# Changing a minibinder against protein-glutamate methylesterase

The target is protein-glutamate methylesterase from Sphingobacteriaceae.

Target sequence: MKKGNKILLLGGSAGGFGVILNLLKSIPKNFPIPIVVIVHRNPKFESNFEYVLKNTFAIQIKSAEDKETIEGGKVYFAPPGYHLLIEPDFKLALDNSEPVQFSRPSIDVTMESASEVYQENCIAILFSGANQDGAKGLLAIKNNGGISIVQHPDSAEVATMPQAAIDINAQHHIYTTEEIVKYIHQLN

Starting binder: MSEHYQRHLLKWIAREAVRSPSEISVSIETVDGETVVHDRFRGRRRKLVVPASLADELERVLRR

Folding the sequences together gives this model.
Amino acid sequence: MKKGNKILLLGGSAGGFGVILNLLKSIPKNFPIPIVVIVHRNPKFESNFEYVLKNTFAIQIKSAEDKETIEGGKVYFAPPGYHLLIEPDFKLALDNSEPVQFSRPSIDVTMESASEVYQENCIAILFSGANQDGAKGLLAIKNNGGISIVQHPDSAEVATMPQAAIDINAQHHIYTTEEIVKYIHQLN
Amino acid sequence: MSEHYQRHLLKWIAREAVRSPSEISVSIETVDGETVVHDRFRGRRRKLVVPASLADELERVLRR
Repeated sequence: MKKGNKILLLGGSAGGFGVILNLLKSIPKNFPIPIVVIVHRNPKFESNFEYVLKNTFAIQIKSAEDKETIEGGKVYFAPPGYHLLIEPDFKLALDNSEPVQFSRPSIDVTMESASEVYQENCIAILFSGANQDGAKGLLAIKNNGGISIVQHPDSAEVATMPQAAIDINAQHHIYTTEEIVKYIHQLN
Repeated sequence: MSEHYQRHLLKWIAREAVRSPSEISVSIETVDGETVVHDRFRGRRRKLVVPASLADELERVLRR
């Protein structure tokens, strides 16, 4: 029984990585909800996770591994080149079996799988980014009774991603960066 | 539900049906021309309307 067992998803791209990183710096060591981060990266550069490791955090942050069990007190970054999925037994899965996939990781893919597994216990926040990835996944979370939050477009460096979600009414809430931080700390 | 996620989920279902047959049950039916996969895993039921090709692939794995 997974009653009261929640998951927090943070998705973004252009302008979103820095906001997410700053947010993670404020999260306490034993934060009770597992956090999964999906940030698009430029394939010309080193992985975002290597950059994350140059910083100090209270909470454990790691690159997601295939077949690992999801636990509170940890932050899992989707590695480049793989889709990150959540399986019905609450394990993470890395998927690169399709050589013609157009986007890996995809925020929609992770959100959709999280929504199916966690249902109303799924919490997702979509940040600044340059495309529409995440909008449909966020809508799936809303439709399955989860909590969907969009970074306010006025507070986003690149409003395309949050606006795409708003355009399809995927959000329960539109929060500024400060309101997002406050919301997450209340989950503690 | 996207076709990408359906494909992943069906592969997971097939694997678990082979590896842990006491924990998951799977059935496939055709209803009004649509192919439907049912599974029950640890008490939770799921119903997936899927393309026939994905259901055929699942059925081949389950026969092994």

All structures and binding outcomes here are computed predictions, and none has been measured.

## Leu9Arg

Leu9, in the binder's first helix, rests against target Pro88. What happens when it becomes arginine?

The design is predicted to bind worse, so the starting binder remains the current lead. Arg9 forms a salt bridge with target Glu116, but binder Tyr5 leaves target Leu85 and binder Arg44 loses its hydrogen bond to the Glu116 backbone. These losses may outweigh the new charge pair.

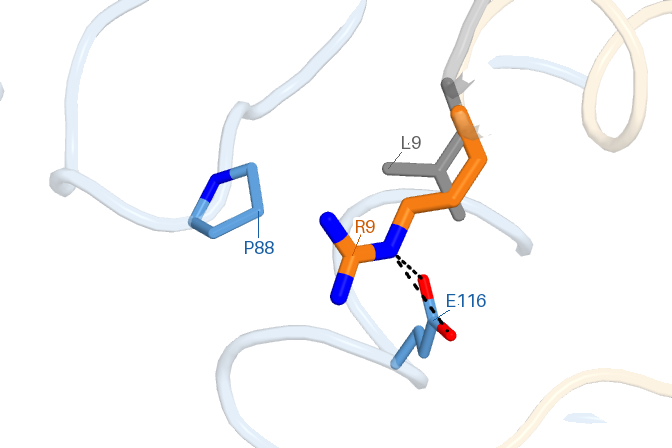
Leu9Arg is shown with the old side chain gray, the new one orange, and target Pro88 and Glu116 blue. These views use one predicted model apiece and draw its polar contacts as dashes; some don't hold up in repeat predictions, and the text doesn't count them.

## Tyr5Phe and Leu9Arg

Tyr5, in the same helix, touches target Leu85, Glu112, Ser113 and Glu116. What if it loses its hydroxyl while arginine again replaces Leu9?

Together the changes are predicted to be harmless, but bring no gain and are not kept. Phe5 holds those contacts except Leu85, while Arg9 reaches target Pro88, Glu116 and the Ile86 backbone. Phenylalanine seems to offset the arginine's cost.

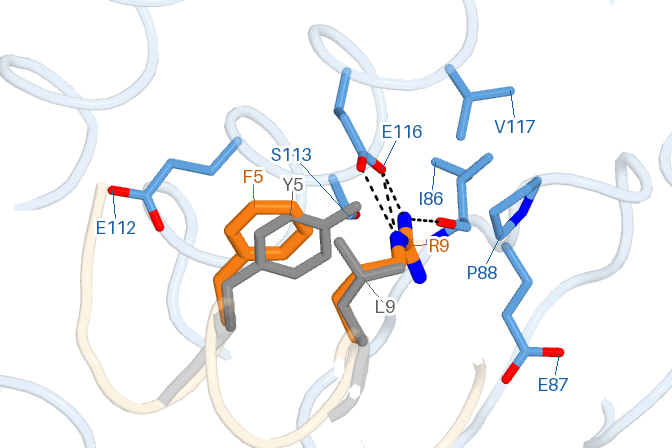
Tyr5Phe and Leu9Arg appear with target Ile86, Pro88, Glu112, Ser113 and Glu116.

## Trp12Tyr and Glu57Arg

Trp12, in the first helix, covers target Glu87, Pro88 and Asp89 and hydrogen-bonds to Glu87. Glu57, in the second, has no stable target partner. How do tyrosine and arginine fare in their places?

This design is predicted to bind far worse and is dropped. It cannot be placed reliably on the target. Losing the broad tryptophan ring is a plausible cause, though neither change is tested alone.

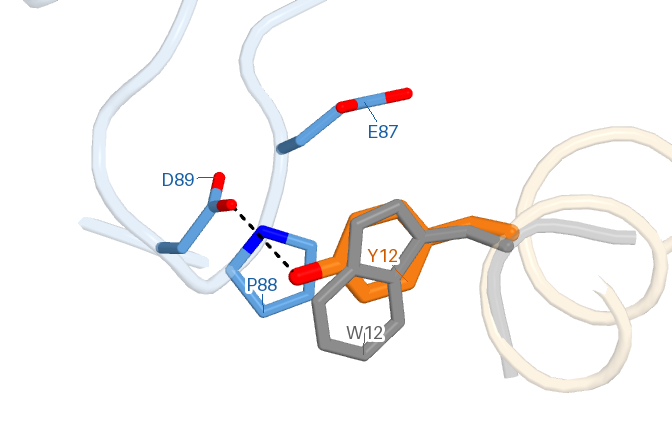
Trp12Tyr is shown beside target Glu87, Pro88 and Asp89.

## Ser2Tyr and Trp12His

Binder Ser2, just before the first helix, hydrogen-bonds to target Glu112 through both backbone and side chain. What if it becomes tyrosine while histidine replaces Trp12 over target Pro88?

Far worse binding is predicted, and both changes are discarded. No trustworthy bound arrangement emerges. Either the bulk at position 2 or the smaller ring at 12 could be responsible.

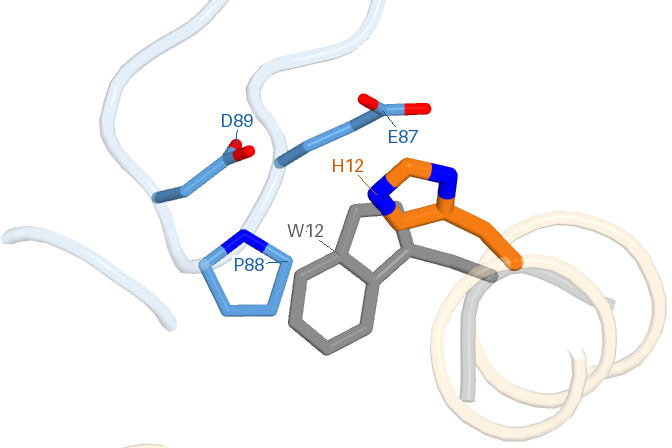
Trp12His is laid onto the earlier design's pose beside target Glu87, Pro88 and Asp89.

## Leu9Phe

How does phenylalanine do in place of binder Leu9, against target Pro88?

The change is predicted to be very harmful, so leucine stays. The binder's placement becomes uncertain, perhaps because a rigid ring does not fit the space leucine occupies.

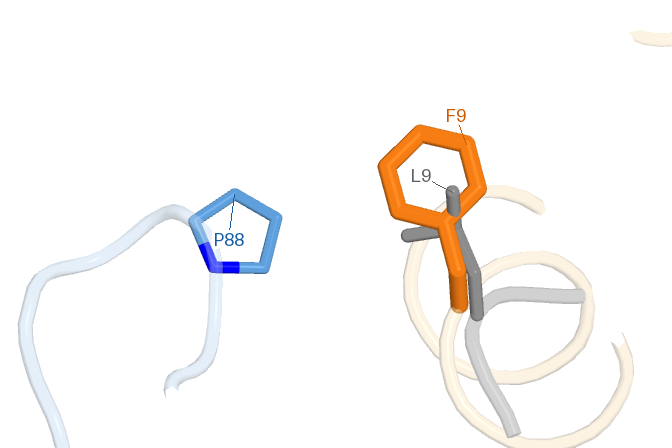
Leu9Phe appears next to target Pro88.

## Arg44Phe

Arg44, on the binder's third strand, touches target Gln119 and holds Glu116 by a salt bridge and a backbone hydrogen bond. What does phenylalanine do here?

The design is predicted to bind worse and is set aside. Phe44 touches only target Met1, and binder His4 loses its hydrogen bond to target Asp95. An uncharged ring probably cannot replace arginine's polar links.

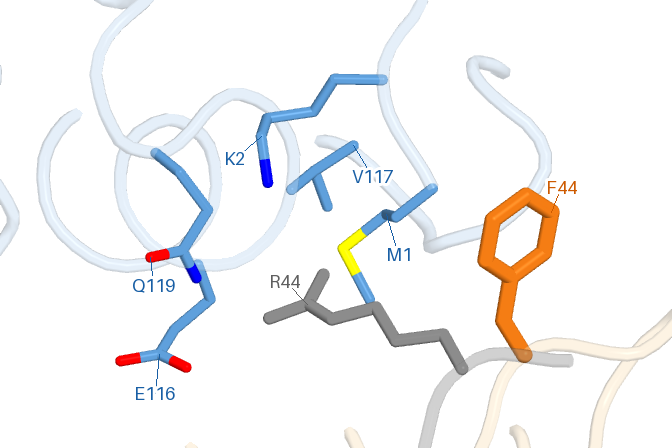
Arg44Phe is shown with target Met1, Glu116 and Gln119.

## Asp39Tyr

Asp39, on the binder's second strand, makes no lasting contact with the target. What follows when it becomes tyrosine?

This design is predicted to bind better and becomes the current lead. Tyr39 only grazes target Pro88 and Glu116, but binder Arg46 gains contacts with target Gln119 and the Glu116 backbone, while binder Arg44 trades its bond to that backbone for contact with target Phe90. Removing a negative charge near an acidic surface may help, as may the rearranged arginines.

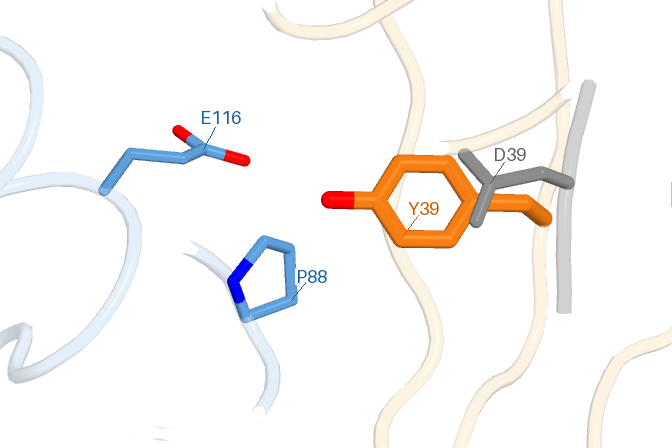
Asp39Tyr appears with target Pro88 and Glu116.

## Tyr5Phe and Arg45Glu

In the current lead, Tyr5 lies against target Ser113 and Glu116, while Arg45, on the third strand, has no regular partner. What if they become phenylalanine and glutamate?

The pair is predicted to be helpful, and both changes are carried forward. Phe5 adds target Glu112, and Glu45 stays out of the interface. Binder Arg44 and Arg46 form hydrogen bonds to the target's Val117 backbone and Gln119, respectively, as a few other contacts lapse. Better ring packing is plausible, but neither change can take sole credit.

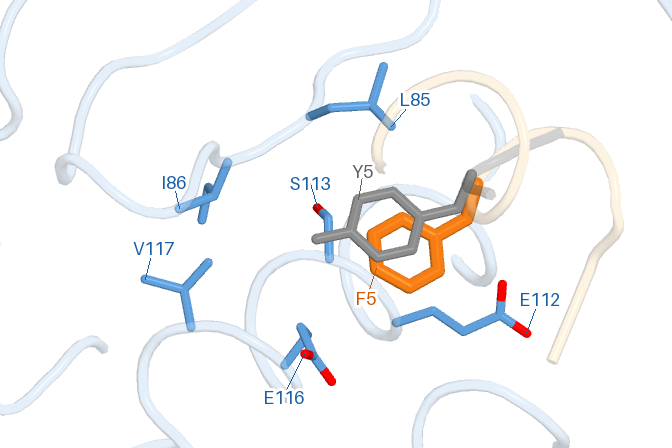
Tyr5Phe is shown among target Leu85, Glu112, Ser113 and Glu116.

## Ser25Thr

Ser25, on the binder's first strand, does not engage the target. What is the effect of threonine?

Predicted binding is about the same, and the current lead stands. Thr25 also finds no partner, which probably explains why its extra methyl group matters little.

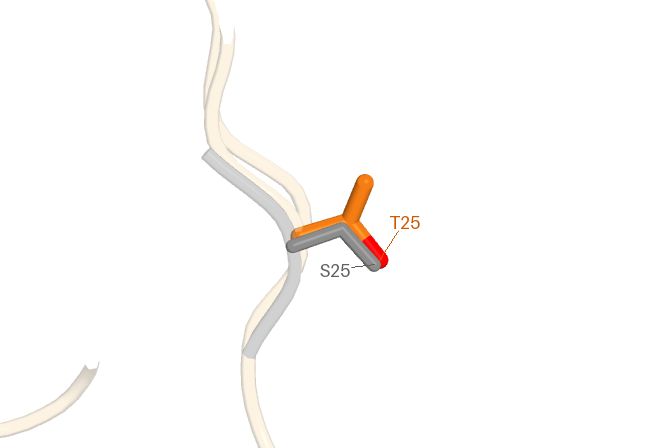
Ser25Thr has no target residue close enough to be drawn.

## Arg42Pro

Arg42, in the loop between the binder's second and third strands, leans on target Asp89. How does proline fare?

The design is predicted to bind far worse and is not kept. Pro42 makes no stable contact, binder Phe41 also leaves Asp89, and binder His4 and Arg46 lose hydrogen bonds. Proline removes a positive charge near an acid and may also distort the loop.

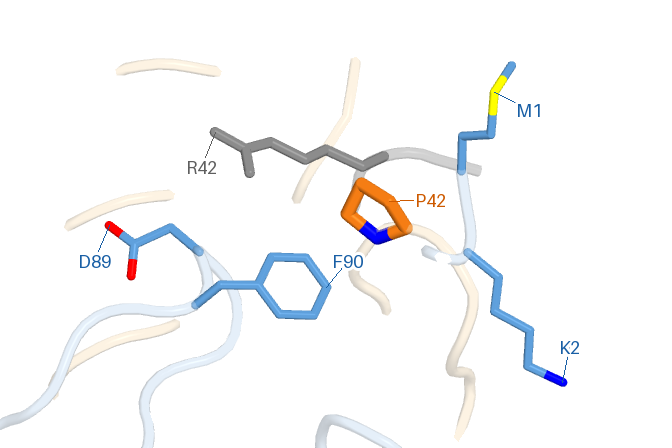
Arg42Pro appears with target Lys2, Asp89 and Phe90.

## Glu59Arg

Glu59, in the binder's second helix, has no consistent target contact. What does reversing its charge do?

The change is predicted to be harmless, without improving on the current lead. Arg59 also stays clear of the target, suggesting that positive charge counts for little away from the interface.

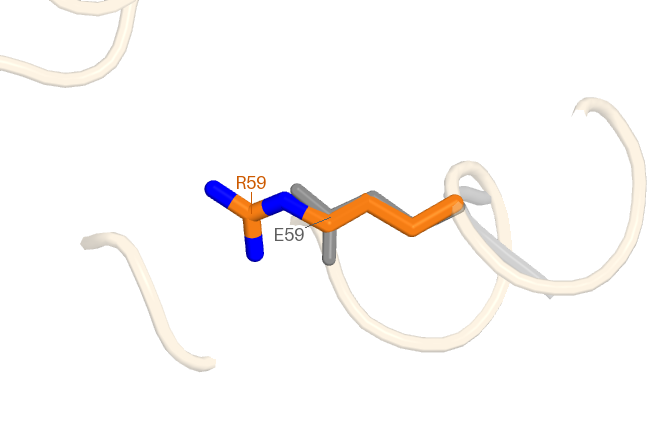
Glu59Arg is shown with no target residue near enough to draw.

## His8Lys

His8, in the first helix, touches target Leu85 and hydrogen-bonds to Glu87. What happens with lysine?

Binding is predicted to be worse, so histidine stays. Lys8 keeps the Leu85 contact and forms a salt bridge with target Asp95, but gives up Glu87. The ring and its hydrogen bond appear to be worth more than that charge pair.

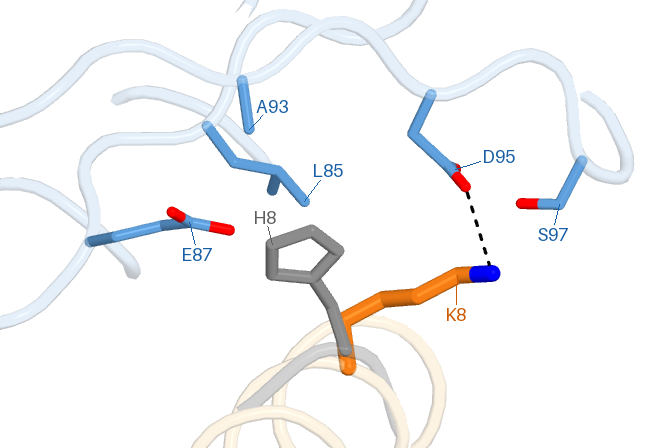
His8Lys is shown beside target Leu85, Glu87 and Asp95.

## Tyr39Phe and Phe41Tyr

On the second strand, Tyr39 now hydrogen-bonds to target Glu116, and Phe41 sits against target Pro88 and Asp89. What if the two swap identities?

The swap is predicted to be harmful and is dropped. Tyr41 keeps the same partners, but Phe39 disengages and binder Leu9 loses contact with Glu116. The missing hydroxyl at 39 is a likely cause, although the changes are not separated.

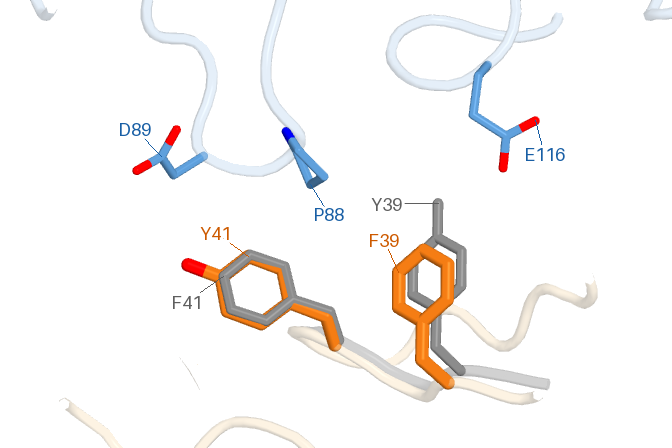
Tyr39Phe and Phe41Tyr appear with target Pro88, Asp89 and Glu116.

## Arg42Tyr

What if binder Arg42, the loop residue touching target Asp89, becomes tyrosine?

This design is predicted to bind far worse, and arginine is retained. Tyr42 has no stable partner, and binder Arg46 loses its hydrogen bond to target Gln119. Since proline and tyrosine are both costly, the loss of arginine itself probably matters.

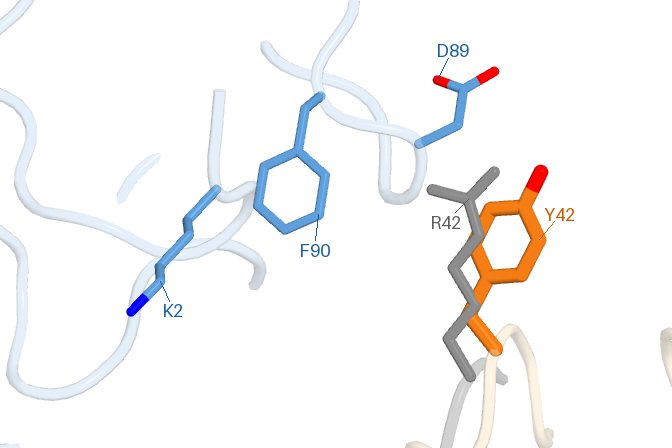
Arg42Tyr is shown near target Lys2, Asp89 and Phe90.

## His4Thr and Trp12Arg

In the first helix, His4 touches target His83 and Val109 and hydrogen-bonds to Asp95, while Trp12 spans target Glu87 to Asp89. How do threonine and arginine do there?

The pair is predicted to be very harmful and is discarded. No dependable complex is obtained. Every design replacing Trp12 shares this result, which points to the tryptophan, though each carries a second change.

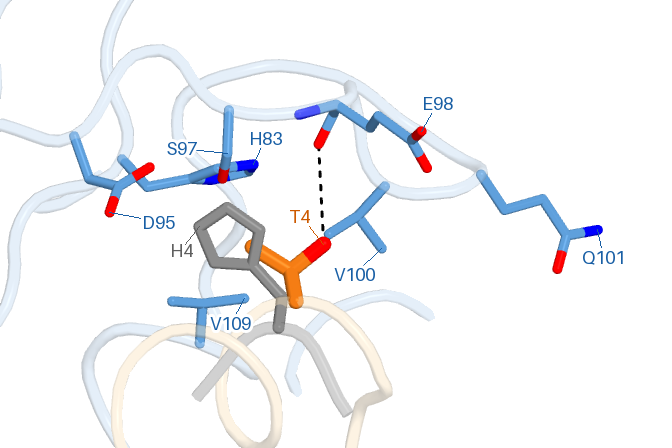
His4Thr appears with target His83, Asp95 and Val109.

## His4Ala

What happens when binder His4, with its contacts to target His83, Asp95 and Val109, is cut back to alanine?

The design is predicted to bind better and takes over as the current lead. Ala4 touches target Glu98 instead, and binder His8 now rests on Asp95. A small side chain may let the helix settle more comfortably, though the contacts do not fully explain the gain.

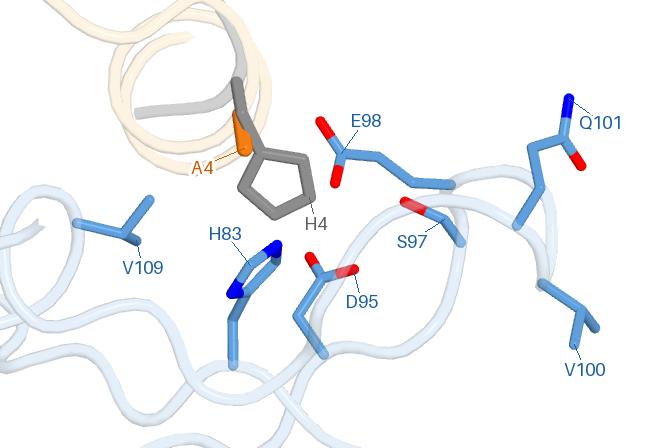
His4Ala is shown with target His83, Asp95, Glu98 and Val109.

## Lys11Gln

Lys11, in the first helix, forms a salt bridge with target Asp95. What does neutral glutamine do?

The change is predicted to be harmless, and the current lead keeps its lysine. Gln11 makes no lasting contact, so the bridge seems dispensable, perhaps because binder His8 also engages Asp95.

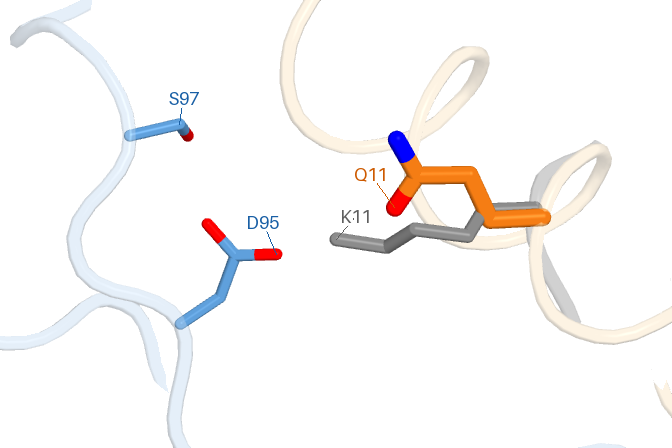
Lys11Gln appears beside target Asp95 and Ser97.

## Phe5Met and Leu48Phe

Binder Phe5 nestles among target Leu85, Glu112, Ser113 and Glu116, while Leu48, on the third strand, just brushes Glu116. What if they become methionine and phenylalanine?

The design is predicted to bind worse and is not adopted. Met5 keeps only Ser113 and Glu116, Phe48 has no stable contact, and binder Met1 leaves Glu112. A flexible chain may fill this site less well than a ring, but Phe48 could share the blame.

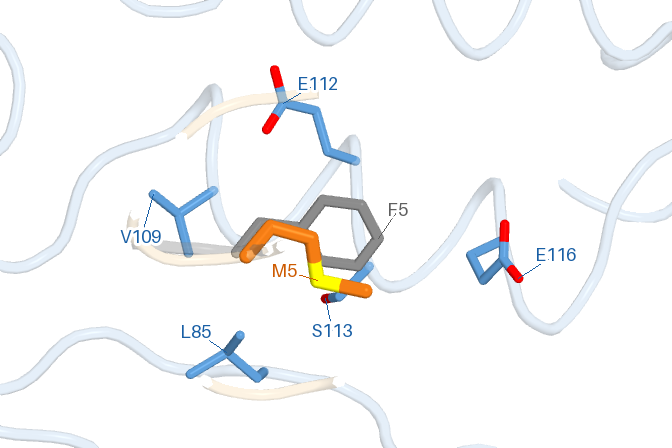
Phe5Met is shown among target Leu85, Glu112, Ser113 and Glu116.

## His4Ala, Tyr5Phe, Asp39Tyr and Arg45Glu together

The best design carries these four changes and is predicted to bind far better than the start, with a confidently modelled interface.

Final binder: MSEAFQRHLLKWIAREAVRSPSEISVSIETVDGETVVHYRFRGRERKLVVPASLADELERVLRR

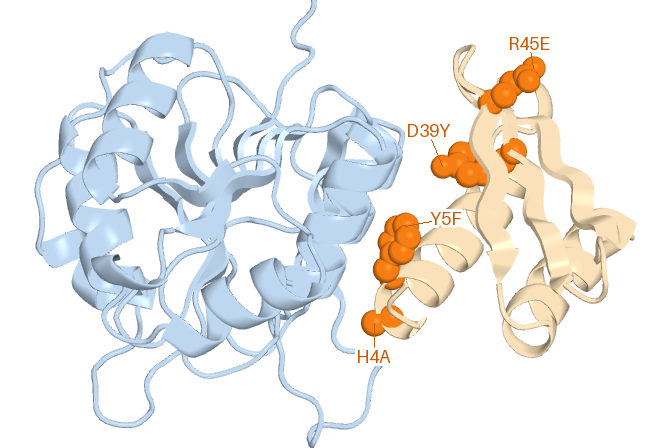
The whole complex shows the target pale blue, the binder pale orange, and the changed side chains as orange spheres.

## What this target wants

The predictions favor a binder helix with small alanine at 4, phenylalanine at 5 against target Leu85 and Glu112, and histidine at 8 bonding to target Glu87. Binder Leu9, Trp12 and Phe41 supply hydrophobic surface around target Pro88. The target's acidic groups appear to suit binder Ser2 at Glu112, Tyr39 at Glu116, and arginines at binder positions 42, 44 and 46.

The predictions argue against replacing binder Arg42 or Arg44, putting phenylalanine at 9 or lysine at 8, and probably against losing Trp12. A new salt bridge is no guarantee of better predicted binding when it displaces existing contacts, and single changes away from the interface make little difference.